Side-chain preferences of a minibinder against a ribonuclease P protein

The target is the ribonuclease P protein component from a Syntrophomonadaceae bacterium.

Target sequence: MLNKDYRINKKKDYNNIYDKGKKIPGKYMVVFIAASQCEHSRFGIVASKKVGHAVERNLAKRRLRTVIYQNMGEIKDKVDVIVVARPAIKNAGWDQVNDDYRRIMRRAGLC

Starting binder sequence: DEEALVEAQVEEYARTFAYVKKILGKSSSKYSSKEQEEARALFQKLSNRAFKFDMENDNPALDALVASIDAFQ

Co-folded model of the target and the binder:
């Protein structure tokens, strides 16, 4: 589980990353990447309203936290990363979500 | 009303996308390196902002626009 120090928790930081970050769309998620404002990487997790109600959105976010945690040791640079779940994630297995995340991060040059 | 404001914003994004496509598309050699670089920066802002707006609003024209932007990348 990502501790509080590694989470993006300010609305201003989210907005800056959305505005200036590199957007890389995947099958199950869309990822925004910007240079970190901290001495380490930070992560934000968002579920689109189209994913469903609170239960479905929270489940999607929990799955993405697990994928991020499992892969964060391989990230080459210090980056701020927002991961936005797409509705299709509800129909995906863990391997599919993990593979999609890793493909996106490779395209970003981060692993 | 709120739906009219959303539609107006979608139309503005669509106009910006058309402008960017002109400069970065098949006729890009007609434009200077500076013009192309400015268009790439504008395209990134457009792509990011349209996607964020799509997360906040349920609108079929907006969904289609975002998909077209993603395909152009």
């Amino acid at each position: 589980m990502l501790n509080k120090d590694y989470r993006i928790n300010k609305k201003k930081d989210y907005n800056n990353i959305y505005d200036k970050g590199k957007k890389i769309p995947g099958k199950y998620m869309v990822v925004f990447i910007a240079a970190s404002q901290c001495e380490h990487s930070r992560f934000g997790i968002v579920a689109s309203k189209k994913v469903g109600h609170a239960v479905e959105r929270n489940l999607a976010k929990r799955r993405l936290r697990t994928v991020i945690y499992q892969n964060m040791g391989e990230i080459k640079d210090k980056v701020d990363v927002i991961v936005v779940a797409r509705p299709a994630i509800k129909n995906a297995g863990w391997d599919q979500v993990n593979d999609d995340y890793r493909r996106i991060m490779r395209r970003a040059g981060l692993c | 009303d709120e739906e009219a404001l959303v539609e107006a914003q979608v139309e503005e994004y669509a106009r910006t996308f058309a402008y960017v496509k002109k400069i970065l598309g098949k006729s890009s050699s007609k434009y200077s390196s500076k013009e192309q670089e400015e268009a790439r920066a504008l395209f990134q802002k457009l792509s990011n902002r349209a996607f964020k707006f799509d997360m906040e609003n349920d609108n079929p024209a907006l969904d289609a626009l975002v998909a077209s932007i993603d395909a152009f990348q």

Every structure described here, and every conclusion about binding, comes from computational prediction rather than measurement.

1. The first variant combines S47L and K52G, which together are predicted to diminish binding relative to the parent, meaning the best design so far (here the starting binder). In the parent's second helix, Ser47 hydrogen-bonds to target Lys23 through both backbone and side chain, while Lys52 hydrogen-bonds to target Asn15 and rests against Tyr18. Leucine has no hydroxyl, and glycine offers no packing surface and tends to destabilize helices. The variant cannot be placed reliably on the target, and either edit could be responsible.

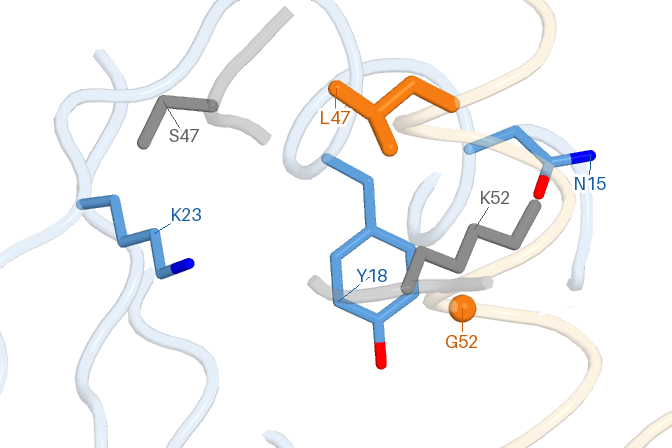
The binder edits K52G and S47L beside target Asn15, Tyr18 and Lys23, with old side chains in gray, new ones in orange and target residues in blue. Only one of the repeated predictions is pictured each time, with dashes for its possible hydrogen bonds; the discussion ignores those that don't recur across predictions.

2. With F51W, the modelled interaction gets weaker. Binder Phe51, in helix 2, sits against a largely nonpolar patch formed by Lys23, Val30, Phe32 and Val84 on the target's strands. Tryptophan is also aromatic, but its larger ring system may not fit this space, and no convincing complex emerges.

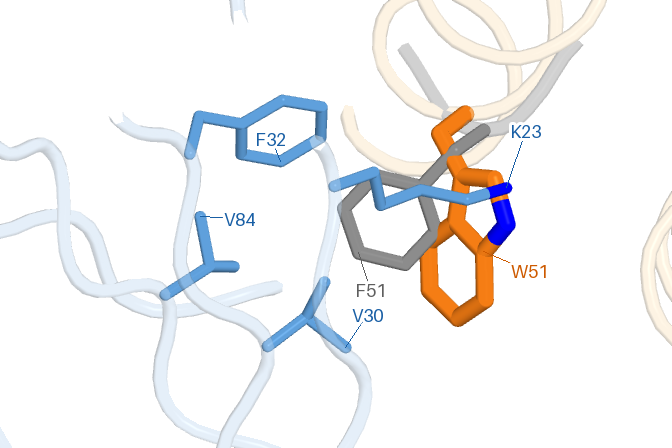
F51W with target Lys23, Val30, Phe32 and Val84.

3. Pairing D54Q with D70W is predicted to diminish binding. The parent's Asp54, in helix 2, forms a salt bridge with target Lys50, and its Asp70, in helix 3, forms another with Lys23 while touching Pro25. Both charges disappear and a bulky ring arrives at position 70. The binder's position becomes uncertain, and the two effects cannot be separated.

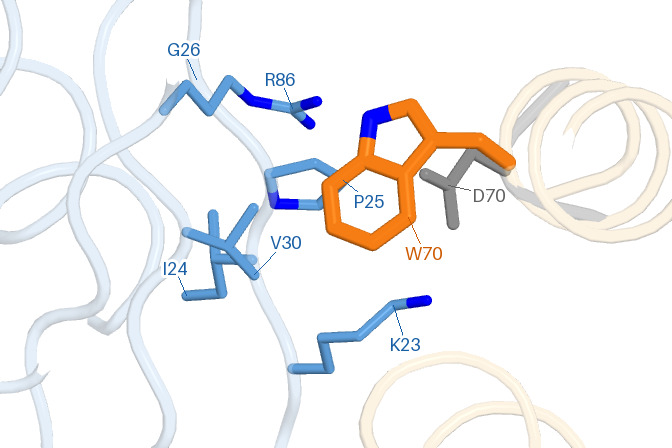
D70W near target Lys23, Pro25 and Arg86, with the variant superimposed on the parent's pose.

4. S47T and D58E together weaken the modelled interaction. Threonine retains the hydroxyl that binder Ser47 offers to target Lys23, but adds a branching methyl group that is less comfortable in a helix. Asp58, in a binder loop, only grazes target Lys50, and glutamate keeps its charge. Conservative as both edits are, the binding mode is left unresolved; crowding at position 47 is one possible cause.

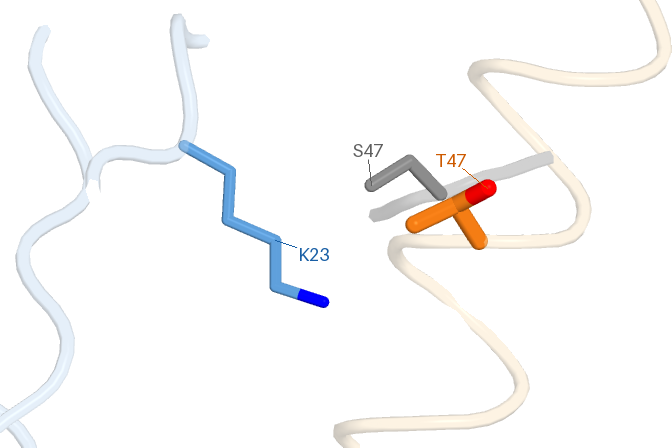
S47T next to target Lys23.

5. The variant carrying T16I and D70S has diminished predicted binding. Binder Thr16 lies in helix 1 and makes no lasting contact with the target, whereas serine at position 70 is too short and uncharged to reproduce the salt bridge to target Lys23. That loss is the likelier reason no dependable complex is obtained, although isoleucine could also affect the binder's fold.

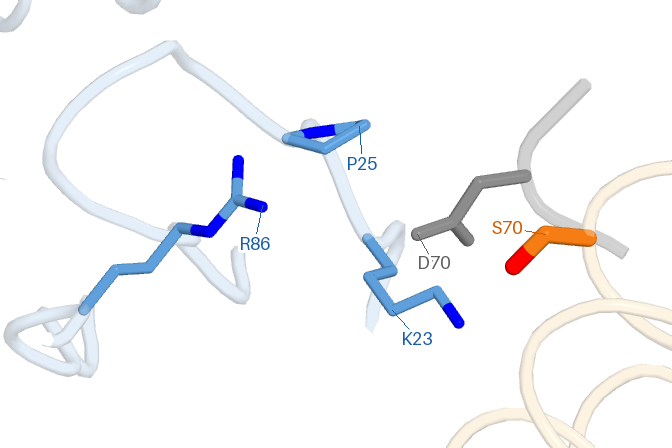
D70S with target Lys23, Pro25 and Arg86.

6. When S47Y is combined with F51L, the modelled interaction gets weaker. Tyrosine moves the hydroxyl at binder position 47 far from where serine meets target Lys23, and leucine replaces the flat ring lying on Val30, Phe32 and Val84 with a smaller, branched group. Either could spoil the fit of helix 2 against the target's strands, and the model finds no clear docking arrangement.

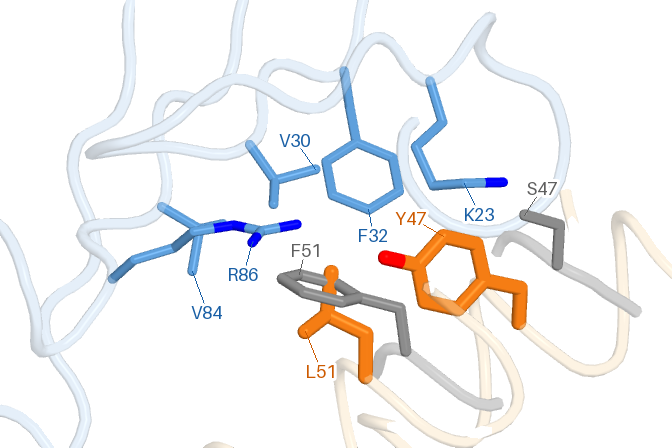
F51L and S47Y among target Lys23, Val30, Phe32, Val84 and Arg86.

7. K45E leaves predicted binding essentially unchanged. Neither lysine nor glutamate at this helix 2 position keeps a steady contact with the target. Elsewhere, binder Gln73 comes to rest on target Pro25, while binder Arg49 loses its salt bridge to Asp19. Position 45 appears to tolerate a charge reversal, but the parent is retained.

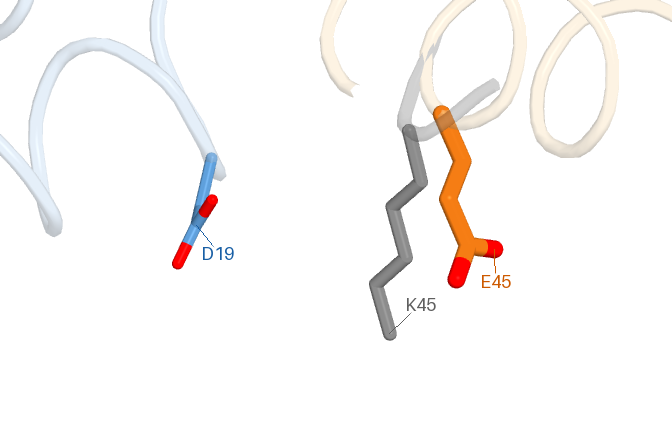
K45E and target Asp19.

8. On its own, K52E is predicted to diminish binding. Binder Lys52 donates a hydrogen bond to target Asn15 and lays its hydrocarbon stem on Tyr18. Glutamate brings a negative charge toward that ring and toward the neighbouring target Asp19, which plausibly explains why the variant has no well-defined placement.

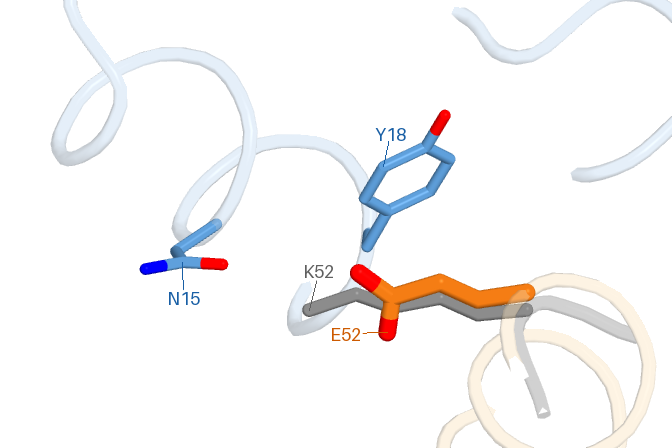
K52E beside target Asn15 and Tyr18.

9. A weaker modelled interaction follows from S68E with D70S. Both edits lie in helix 3, where Ser68 has no persistent target contact and Asp70 pairs with target Lys23. The complex is again poorly determined. Variants 5 and 9 share D70S, which points to the lost carboxylate, and an acid two positions away evidently does not rescue the design.

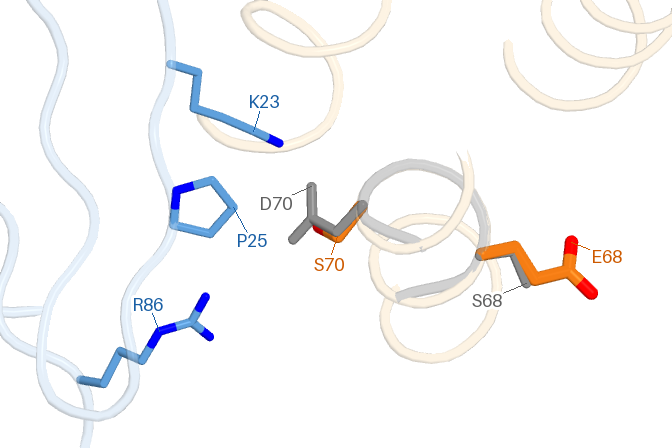
D70S and S68E, overlaid on the parent's pose, with target Lys23, Pro25 and Arg86.

10. K45Y together with D54P is predicted to diminish binding. Binder position 45 makes no regular contact and has already accepted glutamate, so suspicion falls on the proline. Besides removing the salt bridge to target Lys50, it lacks a backbone amide hydrogen and may distort helix 2. The prediction yields no trustworthy complex in which to check this.

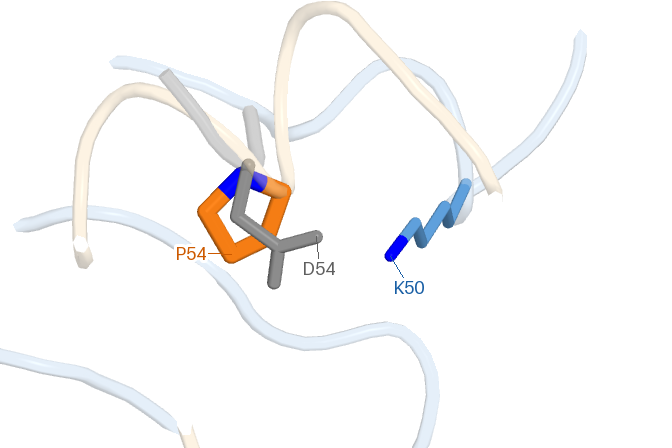
D54P near target Lys50, with the variant aligned to the parent's pose.

11. The single edit N48A makes the modelled interaction weaker. From helix 2, binder Asn48 hydrogen-bonds to the backbone of target Tyr18 and Gly21 and nestles against Tyr18 and Phe32. Alanine cannot make these side-chain bonds and fills less space. The binder no longer settles in a definite position, suggesting that the amide helps anchor it where the target's helix ends.

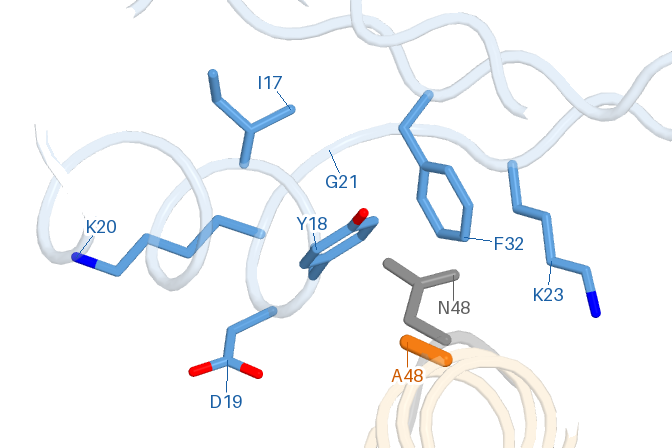
N48A with the target segment from Ile17 to Gly21, and with Lys23 and Phe32.

12. K52V and D54Y together are predicted to boost binding greatly. Binder Val52 gives up the hydrogen bond to target Asn15 but still packs against Tyr18, and Tyr54 lies against target Lys50 where aspartate formed a salt bridge. Binder Asn57 gains a backbone hydrogen bond to Lys50, Asp58 gains a salt bridge to it, and Gln73 bonds to the backbone of target Lys23. Nonpolar packing seems to suit both sites, with neighbouring residues satisfying the lysine's charge, though neither edit can be credited alone. This variant becomes the parent.

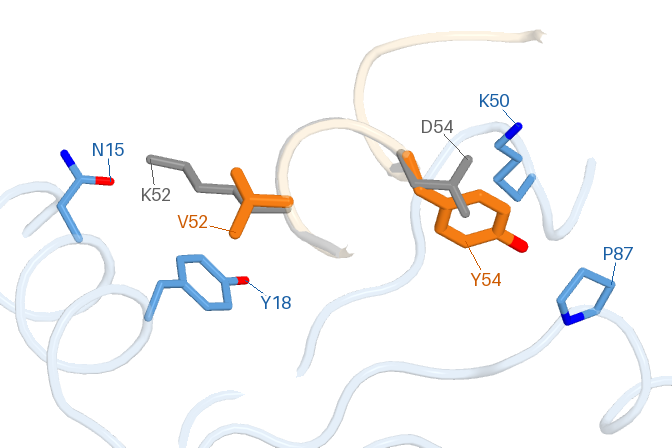
K52V and D54Y with target Asn15, Tyr18, Lys50 and Pro87.

13. Adding N48L and D70W makes the modelled interaction much weaker. Leucine is close to binder Asn48 in size but cannot hydrogen-bond to the backbone of target Tyr18 and Gly21. Tryptophan removes the charge of Asp70, which in this parent bridges both Lys23 and Arg86 of the target. With two polar anchors gone at once, no credible docking is found.

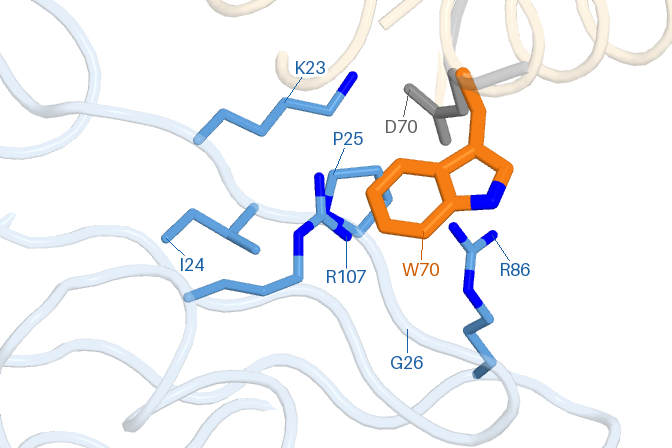
D70W, superimposed on the parent's pose, near target Lys23, Pro25, Arg86 and Arg107.

14. Predicted binding is sharply diminished by N48L with F51Q. These edits invert the chemistry of adjacent binder sites: a nonpolar group faces the target backbone at Tyr18 and Gly21, and a polar amide faces Val30, Phe32 and Val84. Both mismatches may contribute to the loss of a recognizable binding mode.

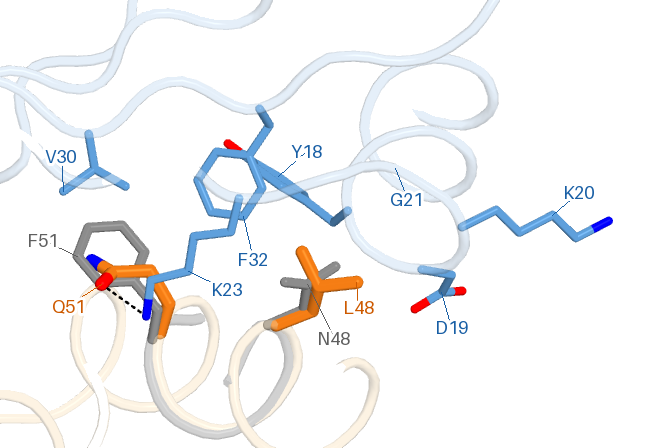
N48L and F51Q with target Tyr18, Gly21, Lys23, Val30 and Phe32.

15. With E56K, the modelled interaction gets much stronger. In the parent, Glu56 at the end of helix 2 has no stable target contact, and neither does the lysine replacing it, so the contacts do not explain the gain. A positive charge near the helix's C-terminus might stabilize the binder, but this is conjecture. The edit is carried into the new parent.

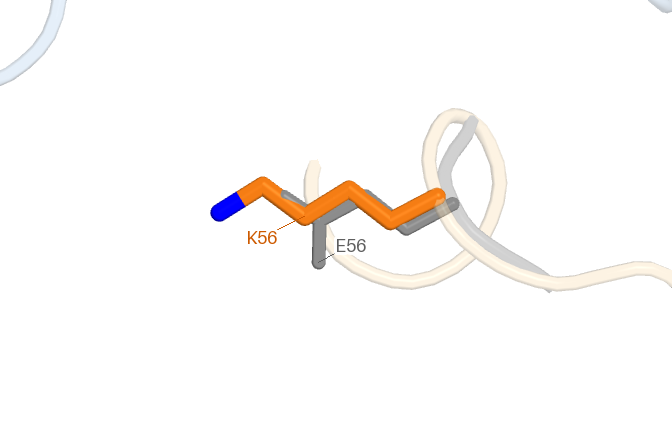
E56K, with no target residue near enough to be drawn.

16. N48H is predicted to diminish binding. Histidine preserves the bonds to the backbone of target Tyr18 and Gly21 and the contact with Phe32, and adds a backbone bond to Asp19 and packing against Lys23. However, binder Gln44 loses its hydrogen bond to the Gly21 backbone. The larger ring may disturb its neighbour, and the added contacts bring no net benefit, so the parent stands.

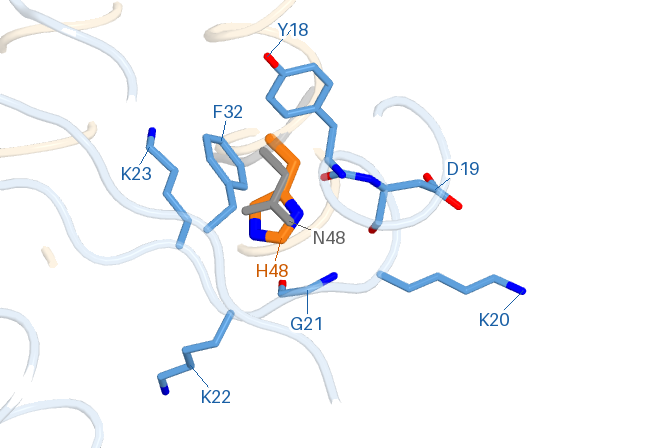
N48H with target residues Tyr18 to Lys23 and Phe32.

The best design overall is variant 15, which carries K52V, D54Y and E56K. Its predicted binding is far stronger than that of the starting binder, and its interface is modelled with confidence.

Final binder sequence: DEEALVEAQVEEYARTFAYVKKILGKSSSKYSSKEQEEARALFQKLSNRAFVFYMKNDNPALDALVASIDAFQ

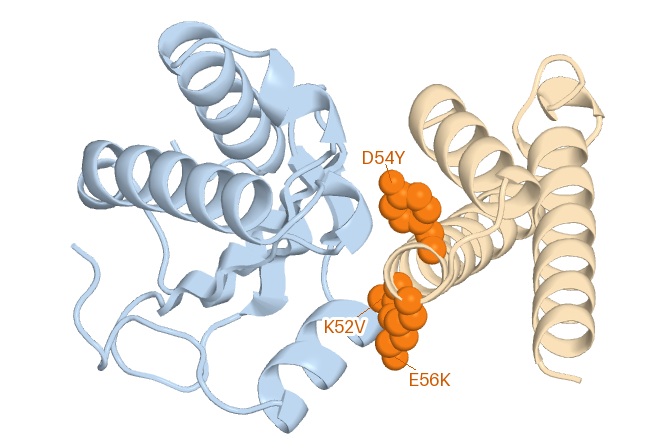
The whole final complex, with the target in pale blue, the binder in pale orange and the side chains that differ from the start as orange spheres.

For this target, the predictions favor a helix that combines compact polar groups with well-fitted nonpolar ones. Binder Gln44 and Asn48 hydrogen-bond to the target backbone around Gly21, Ser47 meets Lys23, and Phe51 covers the patch of Val30, Phe32 and Val84. Val52 and Met55 supply nonpolar surface to target Tyr18. Target Lys50 is best served by binder Tyr54 alongside it, with the Asn57 backbone and the acidic Asp63 as polar partners. In helix 3, the predictions favor keeping Asp70 opposite target Lys23 and Arg86, with the terminal Gln73 resting on Pro25. Lysine is preferred to glutamate at position 56, despite making no steady contact.

The clearest edits to avoid, each unfavorable alone in the predictions, are alanine or histidine at 48, tryptophan at 51 and glutamate at 52. Evidence from paired edits also argues, less directly, against enlarging Ser47, putting leucine at 48, removing the ring at 51, placing glycine at 52 or proline at 54, and neutralizing Asp70.